The target was a bacterial OB-fold domain-containing protein from Moraxellaceae. Its binding site spanned several strands, the adjoining loops and a little helical surface, and was rich in lysine and arginine.

Target sequence: MKSFATLVLASGLSIAGFSYAQPVNQSALAPTTIVSVKDALGYKDNTPVKLQGQVVKSLGDEKYQFRDRTGYITVDIDDELWQGRPVSPTTQLTLIGEVDIDYKPTKRVEIDVDQIQF

Starting minibinder, 76 residues: QDPDLFDEEAFNLYHNIIEKLYSKGLSEDAHKYLLSVLKENPGDPAVKFAVDSLAREFFVDDPEYVKEIEEIIESQ

The two are predicted to dock like this:
Amino acid sequence: MKSFATLVLASGLSIAGFSYAQPVNQSALAPTTIVSVKDALGYKDNTPVKLQGQVVKSLGDEKYQFRDRTGYITVDIDDELWQGRPVSPTTQLTLIGEVDIDYKPTKRVEIDVDQIQF
Amino acid sequence: QDPDLFDEEAFNLYHNIIEKLYSKGLSEDAHKYLLSVLKENPGDPAVKFAVDSLAREFFVDDPEYVKEIEEIIESQ
């Protein structure tokens, strides 16, 4: 199994203060801490985020309405990331991506999703 | 818990209206609309939840609008 190395392991188990003594950059390629939708709506452009909640509606153009217990946010999820899996609006998903604040044609907050964890 | 915070039909209605107003550059009208929604539904958890999210999504360049909405929500 591989594994590898890891990196050691993103699980935060650490020793004392726990569990944050992860190897530097173990999470540099992906965020490890789940943040709320409400907080993500206030982040700066390009901030990496990890959200946990439900995708509740398709908005067209690979955009979806996502929510958790703190709010709703629009997410952009390329079709291939779904892996052909049907997902109900009640299924808890974890989304990894970054904040995208750009003109479309109006400036608004969205998340560009890079990975879904089912 | 989730049912009390989620009124999908209401959220979708508000979202569609705000999106259209913002696409026409009518940010002040969008703000007034969300204020009217709060006034017509005082204390409703699902309405407060929806309006707070919409304000934060759209009023990126209008932080005073977000602040006013937060203050009203906190007073209800």

The binder's first helix lay against target V56, K57, Q65, R67 and Y72 and extended to R108. Its third helix and the following loop ran from the target's R69–Y72 segment to K107–V109. All structures and effects described here came from computational prediction, not measurement. Each design was made from, and compared with, the best one so far, called the reference.

## Design 1: E8->T + S23->N + S53->N

Binder E8 formed a salt bridge with target R67 and touched V56, binder S23 grazed target T106, and binder S53 hydrogen-bonded to the backbone of target Y72. The substitutions were predicted to impair binding. N53 kept the backbone bond and N23 met target P105, but T8 exchanged its old contacts for a hydrogen bond to target Y72. Losing the salt bridge was a plausible cost, though not an isolated one.

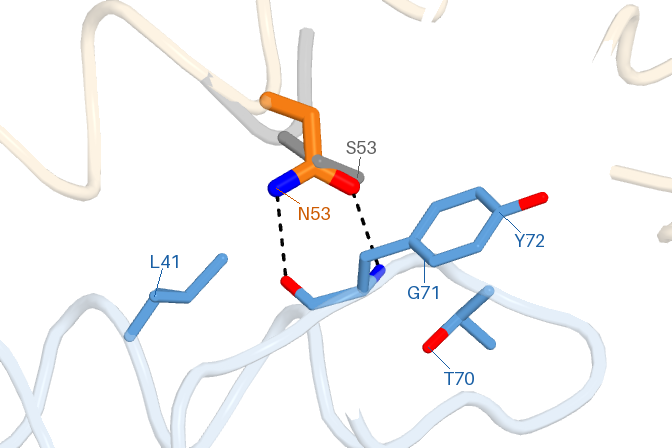
S53->N, with the old side chain gray, the new one orange, and target L41, T70, G71 and Y72 blue. Throughout, dashed lines are the polar contacts of just the one model drawn; the discussion ignores those that don't recur across predictions.

## Design 2: L5->V + F58->Y

Binder L5 scarcely reached target R69, while binder F58 rested on target R108. Predicted binding was greatly impaired. V5 had no stable contact, Y58 stayed against the arginine, and binder E57 lost its salt bridge to it. These modest changes did not clearly explain so large an effect.

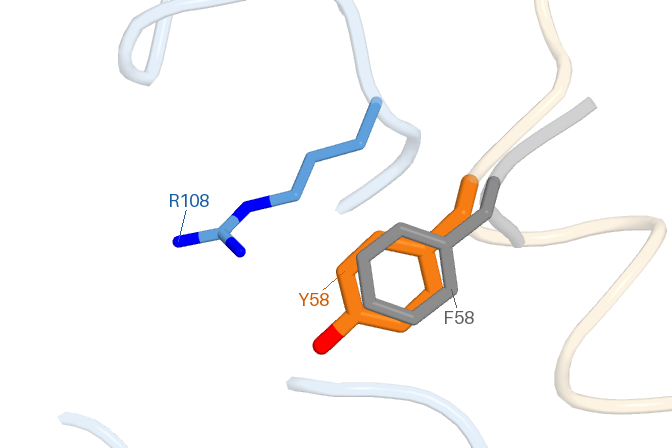
F58->Y beside target R108.

## Design 3: F11->Y

The ring of binder F11 lay against target Q65 and Y72. Adding a hydroxyl was predicted to impair binding. Y11 touched the same residues, so the contacts offered no explanation. In this setting, the hydroxyl may have shed water without gaining a partner.

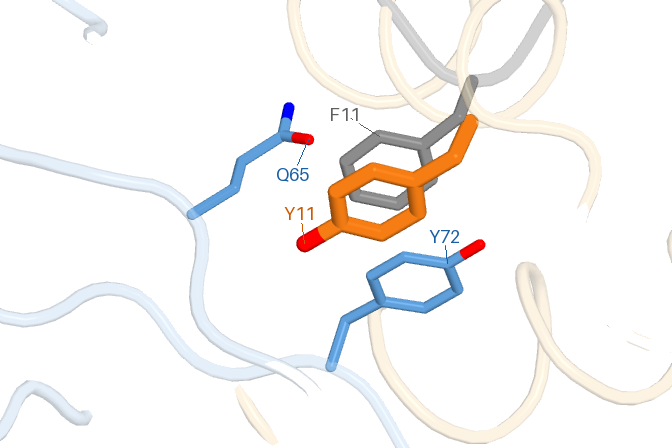
F11->Y with target Q65 and Y72.

## Design 4: N12->L + E19->A + D52->N

Binder N12 touched target K57 and hydrogen-bonded to Q65, binder E19 paired with target R108, and binder D52 brushed target K38. The combination was predicted to impair binding severely, and the binder could not be placed reliably. Neither leucine nor alanine can make the original polar links, so the first helix may have lost its anchoring.

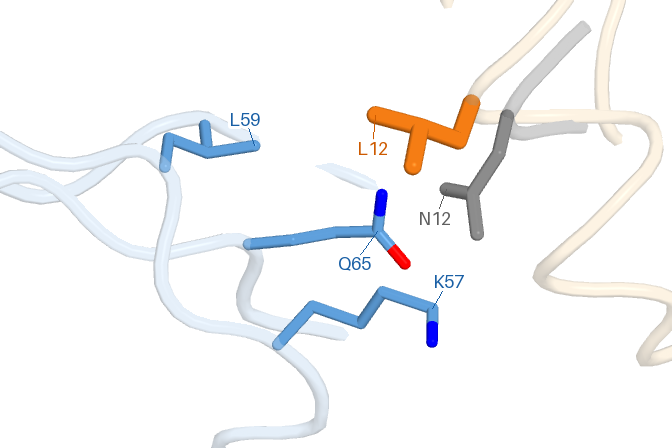
N12->L near target K57, L59 and Q65.

## Design 5: H15->M

Binder H15, in the first helix, made only marginal contact with target T74 and R108. Methionine left predicted binding essentially unchanged, and the reference was kept. M15 reached target L59, a suitable nonpolar partner, while binder Q1 left target R69. The new packing apparently brought no net benefit.

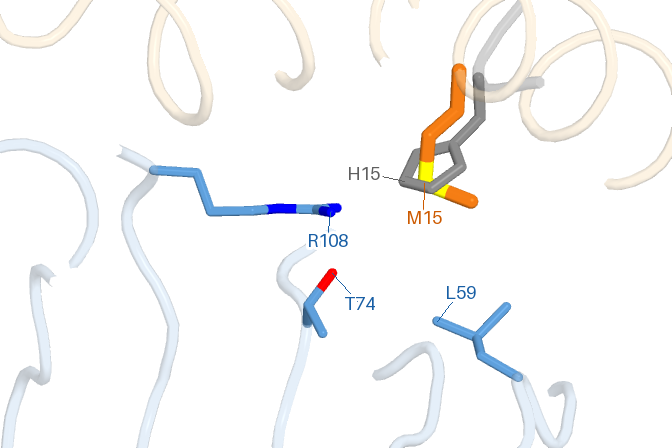
H15->M among target L59, T74 and R108.

## Design 6: D7->A + F11->Q + R56->L

Binder D7 skimmed target Y72, and binder F11 covered target Q65 and Y72. In the third helix, R56 lay against target L41 and the similarly charged K38. A large impairment of binding was predicted, with no trustworthy arrangement of the complex. Any relief of charge repulsion may have been outweighed by removing the aromatic ring, but the effects could not be separated.

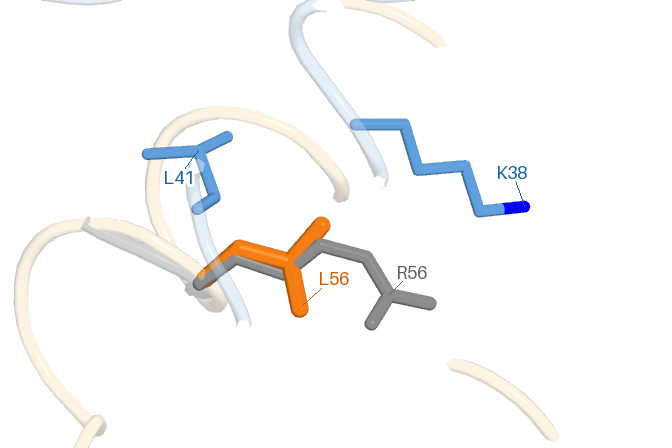
R56->L near target K38 and L41, with the variant overlaid on the reference pose.

## Design 7: Q1->S + S53->W

Binder Q1 touched target R69, and binder S53 sat close enough to target Y72 to bond with its backbone. The pair was predicted to impair binding sharply, leaving the binder's position uncertain. Tryptophan was probably too bulky for this close approach, although it was not tested alone.

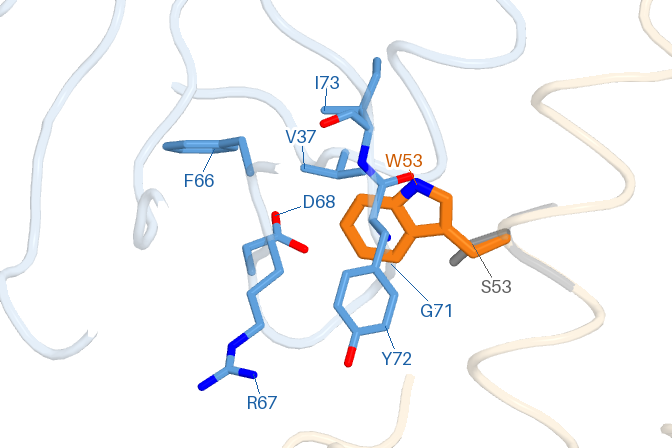
S53->W superimposed on the reference pose, amid target residues including V37, F66, Y72 and I73.

## Design 8: D2->L + F11->L

In the binder's opening loop, D2 formed a salt bridge with target R69, while binder F11 contacted target Q65 and Y72. The leucines greatly impaired predicted binding, and no dependable complex emerged. Loss of the charge pair, the flat aromatic surface or both could have been responsible.

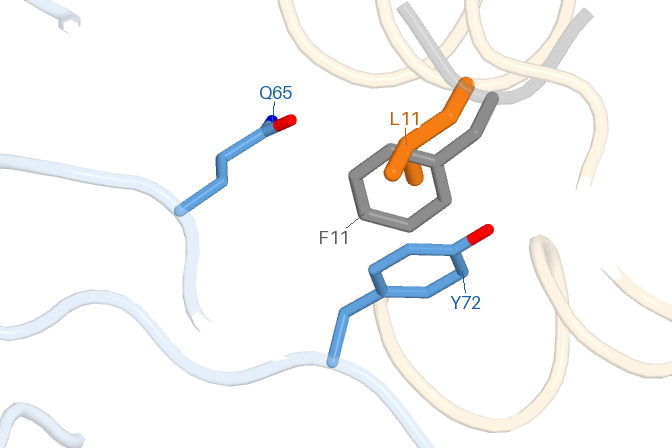
F11->L beside target Q65 and Y72.

## Design 9: E8->D + F11->Y + D44->N

Binder E8 engaged target V56 and R67, binder F11 met target Q65 and Y72, and binder D44 occupied a loop without lasting target contact. Together, the substitutions were predicted to improve binding, and this design became the reference.

D8 retained the glutamate's contacts, added packing against target R67 and hydrogen-bonded to target Y72. Y11 kept its partners, N44 still had none, and binder F6 gained contact with target D68 and R69. The shorter acid may have seated this region better. Since F11->Y alone had been unfavorable, the gain appeared to require at least one of its companions.

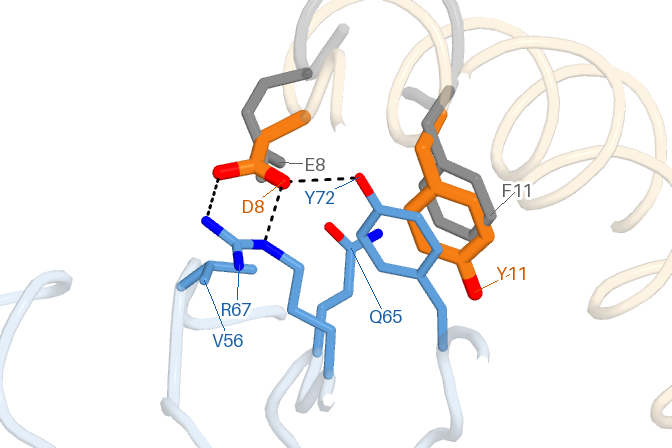
E8->D + F11->Y with target V56, Q65, R67 and Y72.

## Design 10: D8->E + N12->D

Binder D8 contacted target V56, R67 and Y72, and binder N12 met target K57 and Q65. The substitutions were predicted to impair binding strongly. D12 gained a salt bridge with target K57, but E8 lost the bond to target Y72, and binder F6 withdrew from target D68 and R69. The added charge pair perhaps could not offset poorer seating around the longer acid, or carried a cost of its own.

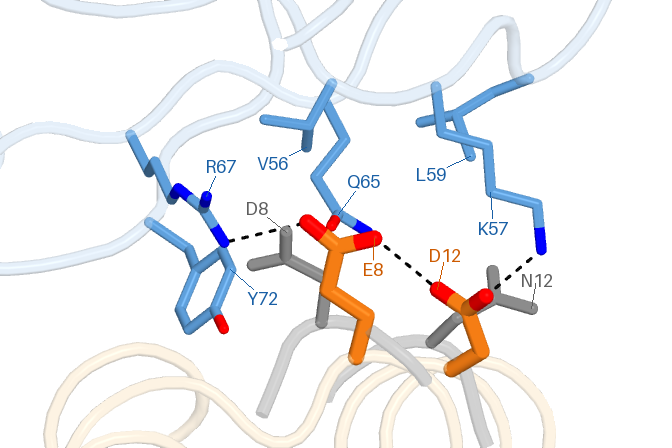
D8->E + N12->D near target residues including K57, Q65, R67 and Y72.

## Design 11: Y11->K + F49->Q

Binder Y11 lay on target Q65 and Y72, and F49, in the third helix, touched target T70. Predicted binding was severely impaired, and the model gave no reliable placement. Replacing both rings with flexible polar chains probably removed too much packing surface.

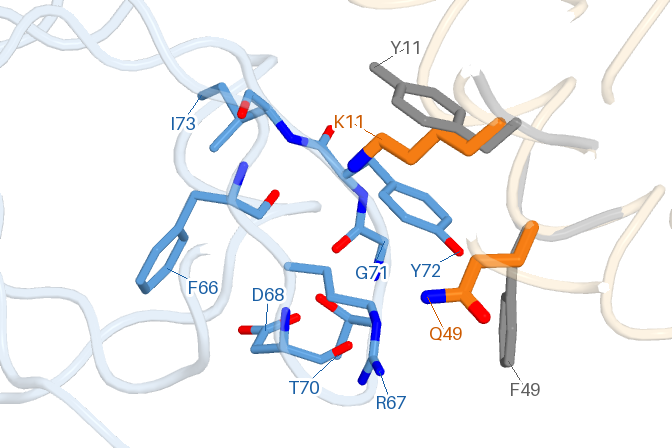
Y11->K + F49->Q overlaid on the reference pose, near target residues including R67, T70 and Y72.

## Design 12: F49->I

Binder F49 rested against target T70. Isoleucine was predicted to improve binding and was carried into the new reference. I49 contacted target Y72 instead. This single substitution suggested that a compact, branched hydrophobic group fitted the area better than a phenyl ring.

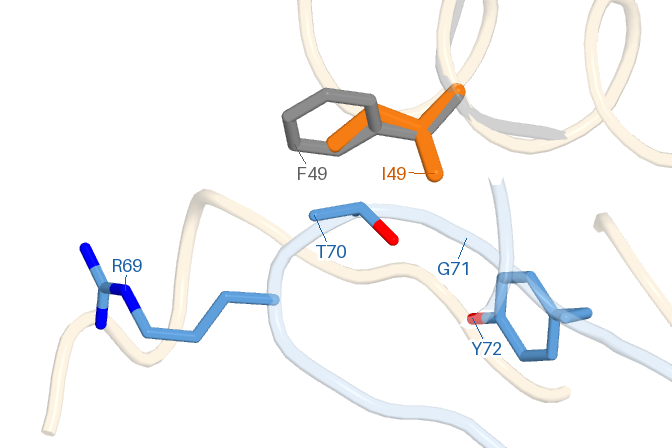
F49->I beside target R69, T70, G71 and Y72.

## Design 13: L5->Q + E57->Q

Binder L5 only grazed target R69. Binder E57 bonded to target T74, R108 and the V109 backbone, but lay near the negatively charged target E110. An improvement in binding was predicted, making this design the reference.

Q57 gave up the salt bridge and the bond to target T74, kept the backbone link, touched target L41 and hydrogen-bonded to the target Y72 backbone. Q5 had no persistent contact, while binder N12 and H15 gained packing on target Q65 and L59, respectively. A neutral amide avoids repulsion and can donate a hydrogen bond, a likely advantage here, though a contribution from Q5 remained possible.

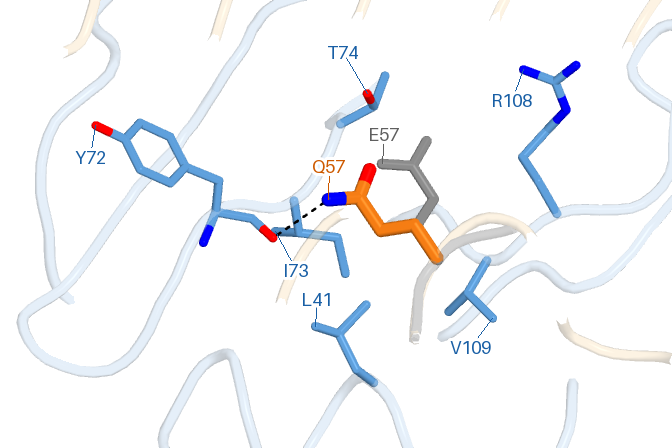
E57->Q among target L41, Y72, I73, T74, R108 and V109.

## Design 14: Y11->N + Y22->E + Q57->E

Binder Y11 contacted target Q65 and Y72, binder Y22 touched target T106, and binder Q57 met target L41, Y72 and V109. The set was predicted to impair binding greatly. E22 and E57 both paired with target R108, but E57 again approached target E110. N11 made new hydrogen bonds to target Q65 and Y72, while binder D8 lost target V56 and R67. The new polar links may have come at the expense of the first helix's fit.

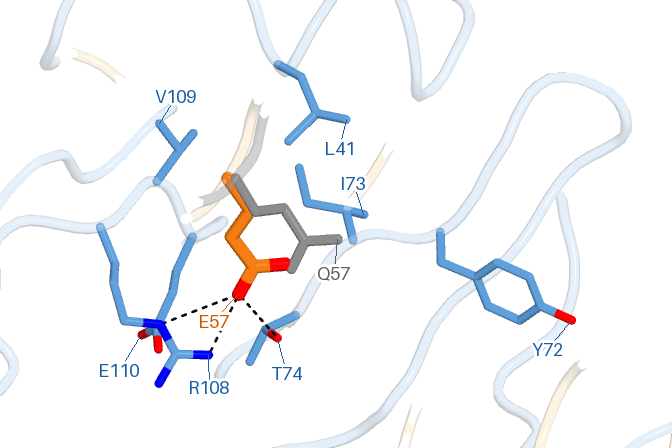
Q57->E with target residues including T74, R108, V109 and E110.

## Design 15: Y11->F + S53->A

Binder Y11 packed against target Q65 and Y72, and binder S53 bonded to the latter's backbone. Removing both hydroxyls was predicted to impair binding. F11 and A53 preserved the packing, but neither A53 nor binder Q57 bonded to the target Y72 backbone. Those missing bonds offered a likely explanation, without excluding an effect at position 11.

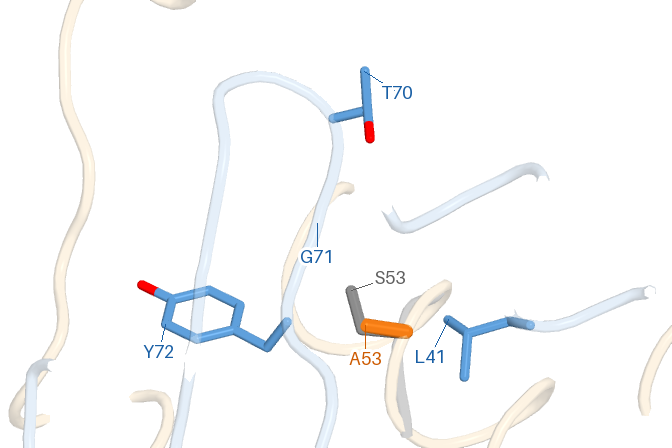
S53->A near target L41, T70, G71 and Y72.

## Design 16: F6->Y + F58->L

Binder F6 spread from the opening loop across target R67, D68, R69 and Y72, while binder F58 lay on target R108. Predicted binding was impaired. Y6 hydrogen-bonded to the backbone of target D68 and R69 but lost Y72, and L58 still touched the arginine. Reduced aromatic packing at either position may have outweighed the added bonds.

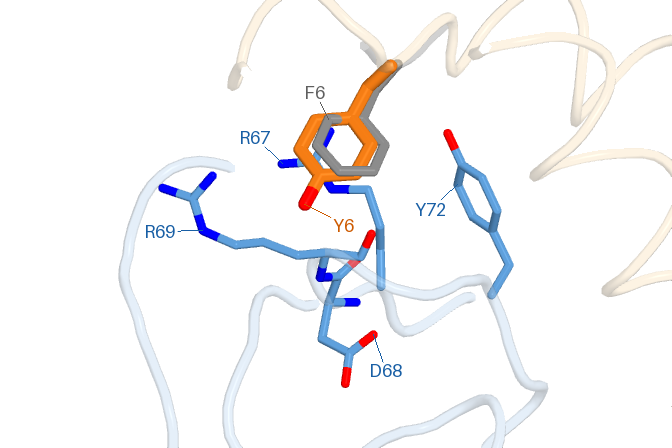
F6->Y against target R67, D68, R69 and Y72.

## Design 17: D8->R

Binder D8 touched target V56, paired with R67 and hydrogen-bonded to Y72. Reversing its charge was predicted to impair binding severely. R8 kept the packing but neither polar link, and binder F6 lost target R67, R69 and Y72. Although binder D4 took over the salt bridge, a long positive side chain beside target R67 probably disrupted the local fit.

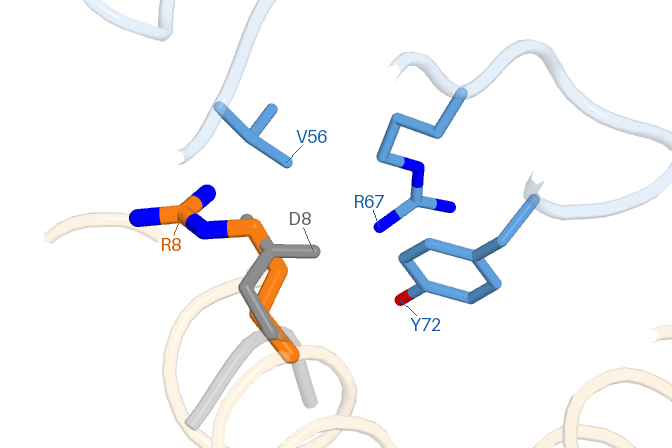
D8->R with target V56, R67 and Y72.

## Design 18: F58->Y

Binder F58 leaned on target R108. Tyrosine made no appreciable difference to predicted binding and was not retained. Y58 kept that contact, while binder H15 traded target L59 for a hydrogen bond to target Q65. Either ring apparently suited the arginine, suggesting that the loss in design 2 involved L5->V or the different background.

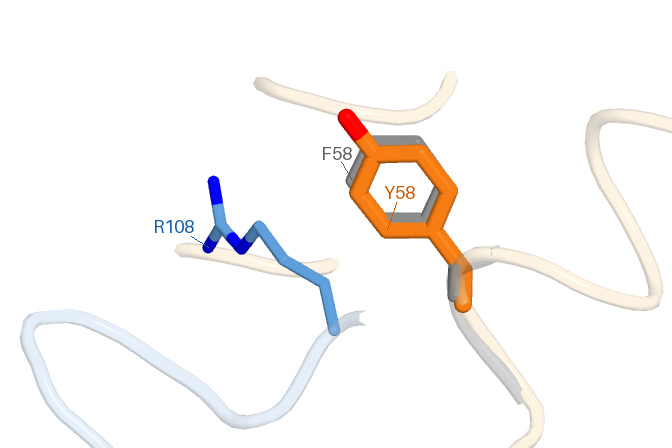
F58->Y next to target R108.

## What the target favored

The best design overall was design 13, which was predicted to improve binding greatly over the start. It carried L5->Q + E8->D + F11->Y + D44->N + F49->I + E57->Q.

Final sequence: QDPDQFDDEAYNLYHNIIEKLYSKGLSEDAHKYLLSVLKENPGNPAVKIAVDSLARQFFVDDPEYVKEIEEIIESQ

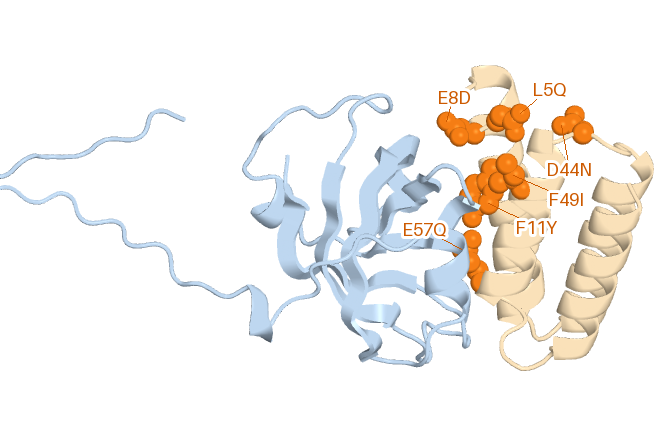
The final complex, with the target pale blue, the binder pale orange and side chains that differ from the start as orange spheres.

The predictions favored a close fit around target Y72. On the binder's opening loop and first helix, this meant phenylalanine at position 6, a short acid at 8 facing target R67, an aromatic ring at 11 and a neutral amide at 12 facing target Q65. On the third helix, it meant a branched hydrophobic residue at 49, a small hydrogen-bonding residue at 53, glutamine at 57, and phenylalanine or tyrosine at 58. Binder E19 and D61 supplied salt bridges to target R108 and K107, respectively, though their individual value was untested.

The predictions disfavored a positive charge at binder position 8, along with designs that removed the ring at 11 or put bulk at 53. Many of these preferences rested on combined substitutions and remained tentative. Even on this basic surface, extra salt bridges did not ensure better predicted binding when the fit around target R67 and Y72 was disturbed.